Scientist: A tyrosine provides the only aromatic ring in this largely helical site on a bacteriocin immunity protein from Candidatus Roizmanbacteria.

The target sequence is: MSYLNNSKLIVGNVAMDLQRAASELYTNNDKLALVFLNHATKAINRSTDKELLKIYKKNIVKNLSYSNNEERIKISDKINTLSNILLTGLI

The starting minibinder is: SLSATKKAALKLALLVFSKLNREVAAEAAKSGSKDKKKRRIFFFFFNKLLNLLRSNGGKIDIEKLAKLLKPFAKKFGDGPGAKQFKELVDLLLD

Here is the predicted structure of the unmutated complex.
Amino acid sequence: MSYLNNSKLIVGNVAMDLQRAASELYTNNDKLALVFLNHATKAINRSTDKELLKIYKKNIVKNLSYSNNEERIKISDKINTLSNILLTGLI
Amino acid sequence: SLSATKKAALKLALLVFSKLNREVAAEAAKSGSKDKKKRRIFFFFFNKLLNLLRSNGGKIDIEKLAKLLKPFAKKFGDGPGAKQFKELVDLLLD
Repeated sequence: MSYLNNSKLIVGNVAMDLQRAASELYTNNDKLALVFLNHATKAINRSTDKELLKIYKKNIVKNLSYSNNEERIKISDKINTLSNILLTGLI
Repeated sequence: SLSATKKAALKLALLVFSKLNREVAAEAAKSGSKDKKKRRIFFFFFNKLLNLLRSNGGKIDIEKLAKLLKPFAKKFGDGPGAKQFKELVDLLLD
């Protein structure tokens, strides 16, 4: 069993998953993007940090539905931005 | 301990670093997803970055971070994000 700071480990893993999800959505790989998003959500739900969970739930995109490339990029940017926010919490 | 200026520069470097994700993905899309090398390199460095941020008991080693990030910037060419990232990494070493 790891005795590392569980919250920081979870935040790093979630930030990575979100960056991968954004990367896949930027390149029109919506199915794999959703896989990474679901993995990120599953991982964050293991956290006991209520403030972290509140930030995540408030800001995570609810679905990958879009009508054009501009909307897809905006969704990808939102995912990427949430990852950035979580990363700065590690400093 | 990390000075307020260095802390701010590191936060900006992380934000610019993660925004390179968009540039790297755009290059892969332009090549029809056949050239995934830069995406693999980006995530290789991202994982290394996370390890440095999480492993040292909360104490951030700026020199190790900058030494990690410098060759990363060279790999991503001359785009505006890559240039900004290089400038921020140099500031961390100053």

How should I read the results?

Colleague: All structures and binding effects here come from computation, not from laboratory measurement. Each candidate makes one replacement in the template, the best binder so far, and is compared with it.

Scientist: Start with L50F. In the binder's second helix, L50 rests against target G12 and M16.

Colleague: Computed binding goes down sharply. The ring keeps target G12 and reaches L90 but leaves M16, while binder F43, F46 and L53 also lose contacts. Glycine leaves room for a side chain, but this one probably crowds its neighbors.

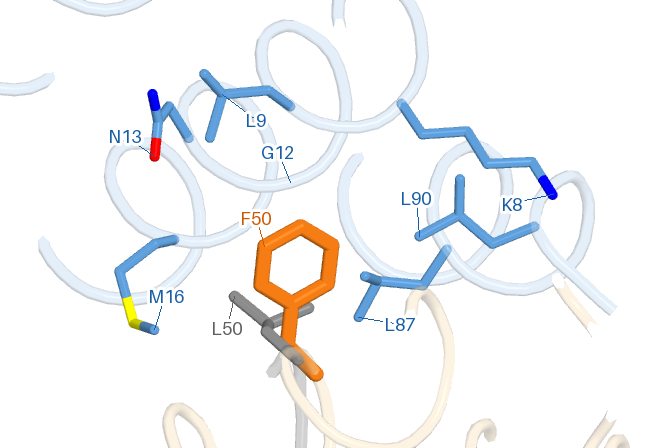
L50F near target G12, M16 and L90, with the old side chain gray, the new one orange and target residues blue. Throughout, dashed lines are the polar contacts of just the one model drawn; only those that persist from model to model count as bonds in the text.

Scientist: What about L14I, in the first helix, where leucine touches target I91?

Colleague: Predicted binding is essentially unchanged. Isoleucine adds target N84 and L87, while binder F46 loses target A15. Either hydrophobic shape seems acceptable, and the template keeps leucine.

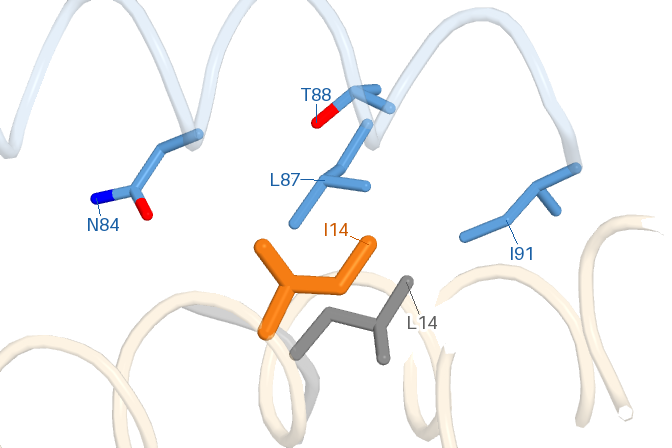
L14I beside target N84, L87, T88 and I91.

Scientist: And F46W? This second-helix phenylalanine lies across target A15, M16, Q19 and L87.

Colleague: It is predicted to impair binding. Tryptophan holds those contacts except A15, and binder L53 loses target L90. The larger ring may sit less snugly between the target's helices.

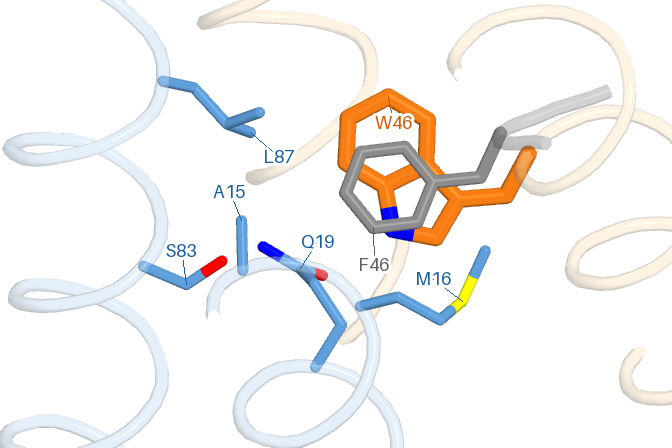
F46W among target A15, M16, Q19 and L87.

Scientist: How does L50A fare, at the leucine over target G12 and M16?

Colleague: It comes out far behind in the prediction, and the binder cannot be placed with confidence. A methyl group presumably leaves the space over the glycine unfilled. Together with phenylalanine, this suggests a narrow preference in size.

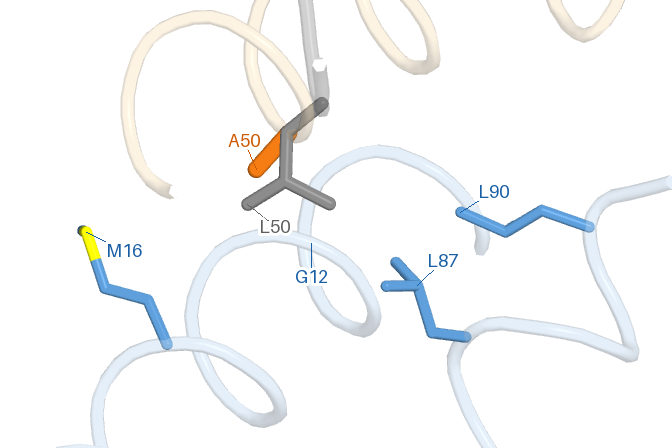
L50A with target G12, M16, L87 and L90.

Scientist: Next is A26I. The binder's A26, in the first helix, has no consistent contact with the target.

Colleague: This is predicted to improve binding, so I26 joins the template. It lies against the target's tyrosine, Y26, while binder A25 gains target S23 and binder A29 gains target T27. The longer hydrophobic side chain probably covers ring surface that alanine cannot reach.

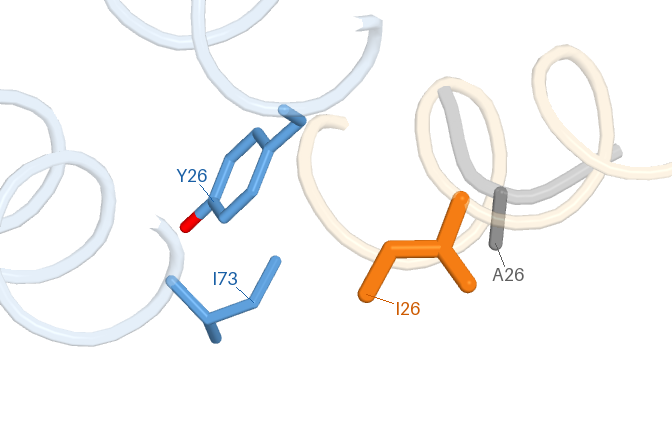
A26I beside target Y26 and I73.

Scientist: What does N21D do? In the first helix, N21 hydrogen-bonds to target N80 and the backbone of target Q19.

Colleague: The change is computed to be strongly unfavorable. Aspartate makes no lasting contact, and binder S18 and R39 lose hydrogen bonds to target N80 and S23, respectively. Asparagine's amide can donate hydrogen bonds, whereas a carboxylate only accepts them and is costly to bury, which could explain the loss.

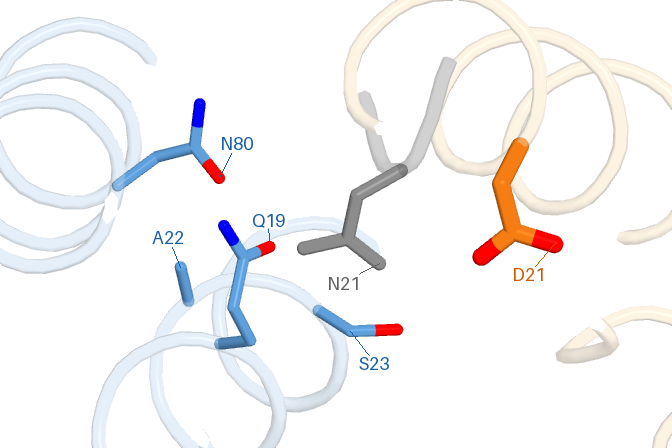
N21D near target Q19, S23 and N80.

Scientist: Then R22S, next door. The arginine lies on target Y26 and forms a salt bridge with target D77.

Colleague: That candidate is inferior by the score. Serine still touches Y26, but the salt bridge goes, as does binder N21's bond to target N80. Length and positive charge both seem useful here.

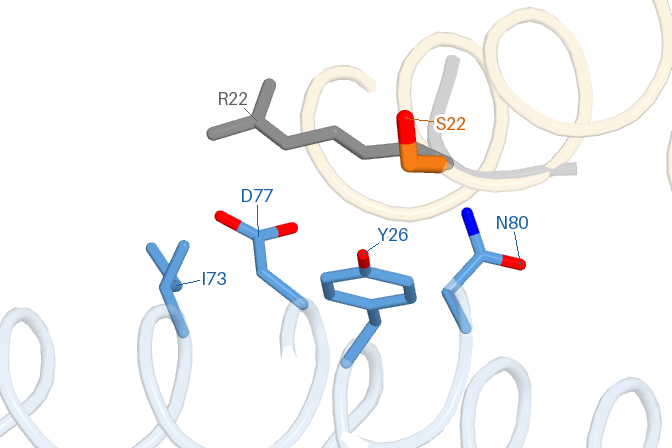
R22S with target Y26, D77 and N80.

Scientist: Consider F43L. In the second helix, F43 covers target M16, Q19, R20 and S23.

Colleague: Computed binding falls steeply. Leucine misses S23, and binder N21 loses its bonds to target Q19 and N80, although a few contacts appear elsewhere. A broad ring probably covers this stretch of helix better, including the nonpolar stems of its polar residues.

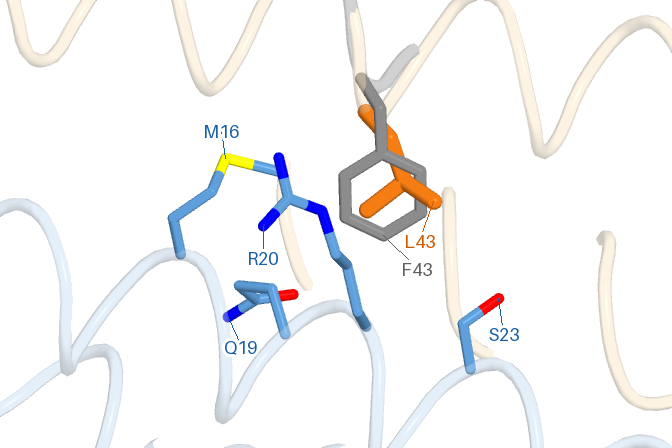
F43L against target M16, Q19, R20 and S23.

Scientist: What happens with L14Q? In the current template, L14 touches target L87 and I91.

Colleague: It is predicted to impair binding severely. Glutamine retains only L87, and binder K11 also loses target I91. Since isoleucine is tolerated, the likely problem is a polar amide on a hydrophobic patch.

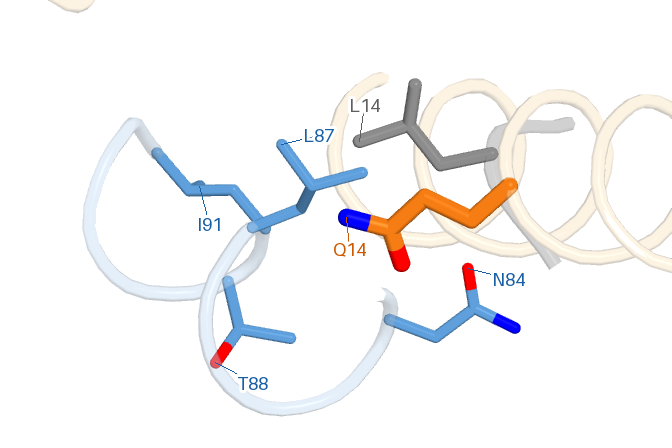
L14Q beside target N84, L87, T88 and I91.

Scientist: Now F46E, replacing the ring on target A15, M16, Q19 and L87.

Colleague: The candidate is far inferior by the score. Glutamate gains a salt bridge to target R20 but gives up A15 and L87, and binder S18's contacts rearrange. The charge pair apparently cannot repay the lost hydrophobic packing. Both replacements here lose A15, suggesting that phenylalanine's particular fit matters.

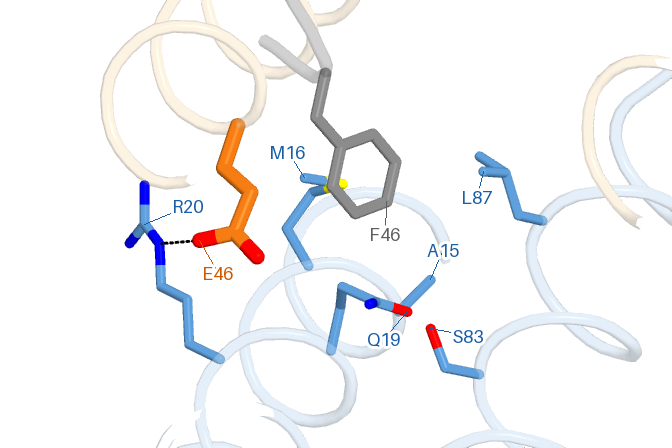
F46E among target A15, M16, Q19, R20 and L87.

Scientist: And L10M? This first-helix leucine leans on target I91.

Colleague: It comes out behind in the prediction. Methionine still touches I91, so that contact does not explain the result, though binder S18, A25 and R54 lose some packing elsewhere. Its greater flexibility may be a cost.

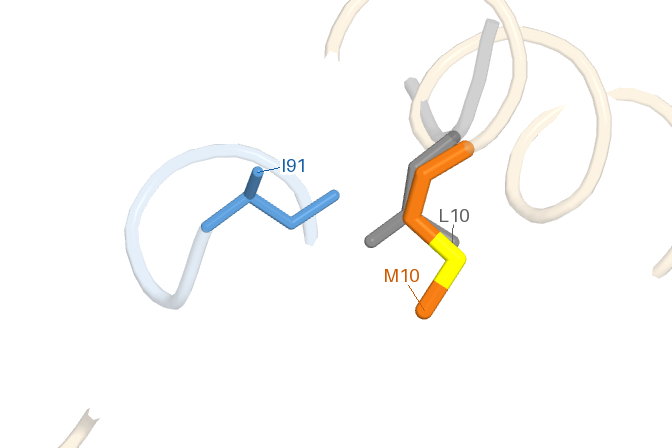
L10M next to target I91.

Scientist: Take N21T, at the asparagine bonded to target N80 and the Q19 backbone.

Colleague: Computed binding goes down a long way. Threonine only grazes Q19, and binder F43 loses target M16. It is probably too short to make the same bonds. With aspartate, this suggests that the position needs both reach and a neutral amide.

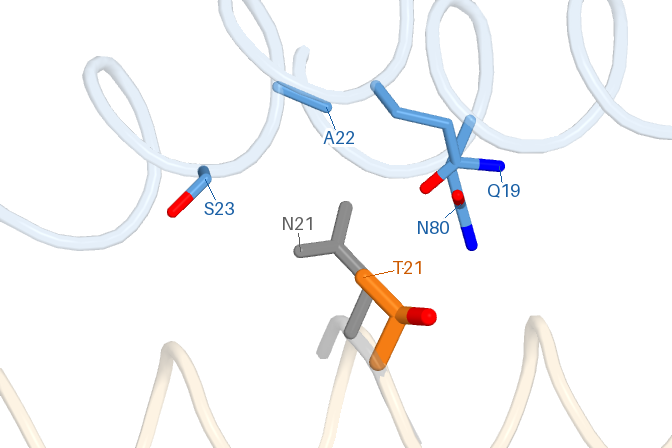
N21T near target Q19, S23 and N80.

Scientist: How about A25M? In the first helix, A25 touches target S23 and Y26.

Colleague: It is computed to be favorable, and M25 enters the template alongside I26. Methionine keeps both contacts and extends to target T27, plausibly burying more surface. Polar contacts also shift: binder N21 trades the target's Q19 backbone for S23, and binder R39 bonds to T27. The gain cannot be assigned to one contact.

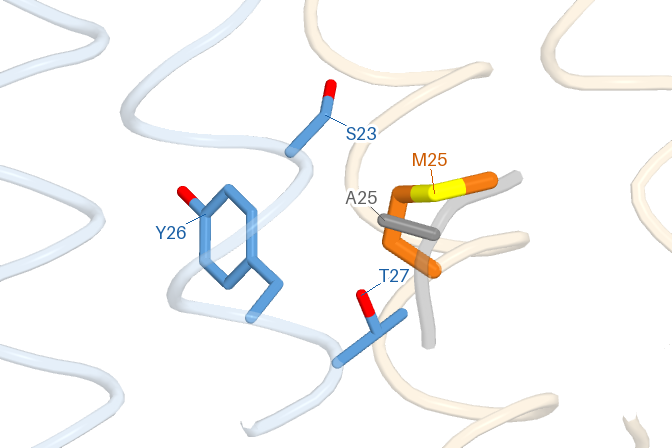
A25M against target S23, Y26 and T27.

Scientist: What of K7R? In this template, the first-helix lysine touches target I91.

Colleague: The prediction is about level, and lysine stays. Arginine also touches I91, so either long, positively charged side chain seems to serve.

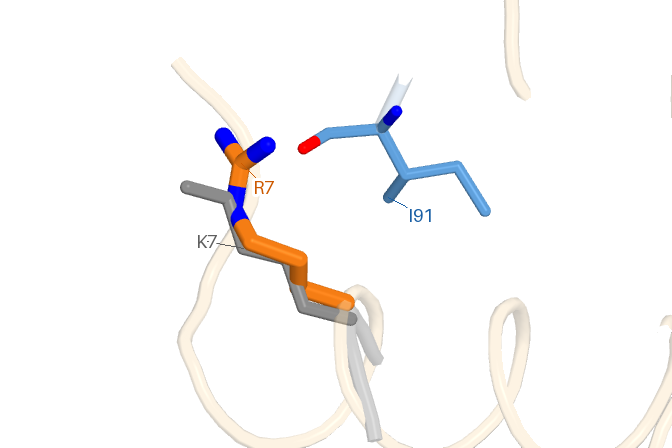
K7R next to target I91.

Scientist: And L10E, at the leucine on that same target I91?

Colleague: It is predicted to impair binding greatly, and no reliable bound arrangement emerges. A carboxylate is probably a poor partner for isoleucine. Methionine's milder penalty suggests that hydrophobicity matters most, with shape also contributing.

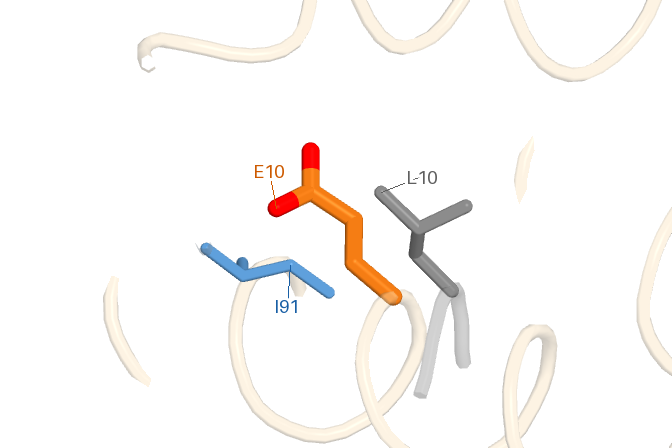
L10E next to target I91.

Scientist: What about F43I, at the ring spanning target M16, Q19, R20 and S23?

Colleague: It falls far behind in the prediction. Isoleucine touches only R20, and binder S18 loses its bond to target Q19. As with leucine, hydrophobicity alone seems unable to replace the ring's breadth.

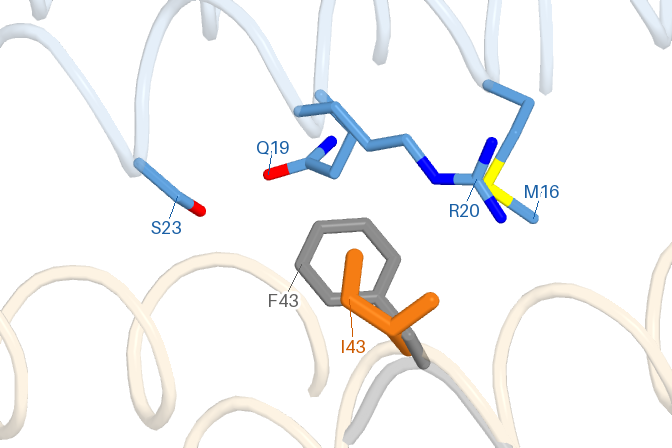
F43I with target M16, Q19, R20 and S23.

Scientist: Which design is best overall?

Colleague: The one carrying A26I and A25M. It comes out far ahead of the start in the prediction, with a confidently modelled interface.

Its sequence is: SLSATKKAALKLALLVFSKLNREVMIEAAKSGSKDKKKRRIFFFFFNKLLNLLRSNGGKIDIEKLAKLLKPFAKKFGDGPGAKQFKELVDLLLD

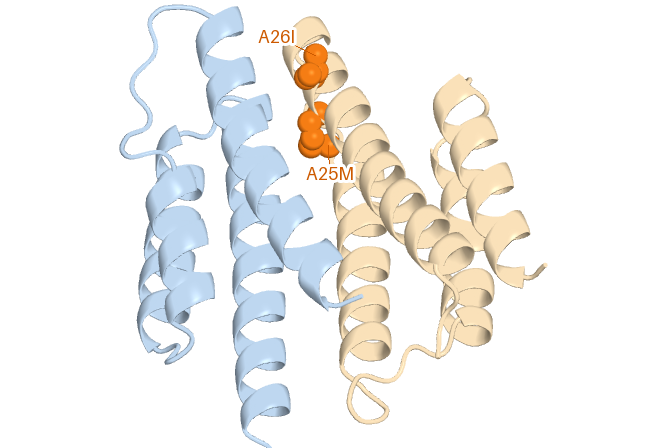
The final complex, with the target pale blue, the binder pale orange and the side chains changed by A25M and A26I as orange spheres.

Scientist: So what does this target want from a binder?

Colleague: The predictions favor closely fitted hydrophobic side chains: phenylalanine at binder positions 43 and 46 around target M16 and Q19, and leucine at 50 over target G12. The target's L87 and I91 patch suits leucine or isoleucine at binder position 14, with leucine at 10. Around target Y26 and T27, larger hydrophobic residues, binder M25 and I26, are preferred to alanine.

Among polar contacts, the predictions favor binder N21, finally bonded to target S23, and binder R22 paired with target D77. Binder S18, R39 and R54 also make modelled hydrogen bonds, but no candidate replaces them.

They argue against polar or charged groups on the hydrophobic patches, and against resizing the side chains at binder positions 43, 46 and 50. A new contact, even a salt bridge, need not raise predicted binding if it disturbs the fit already there.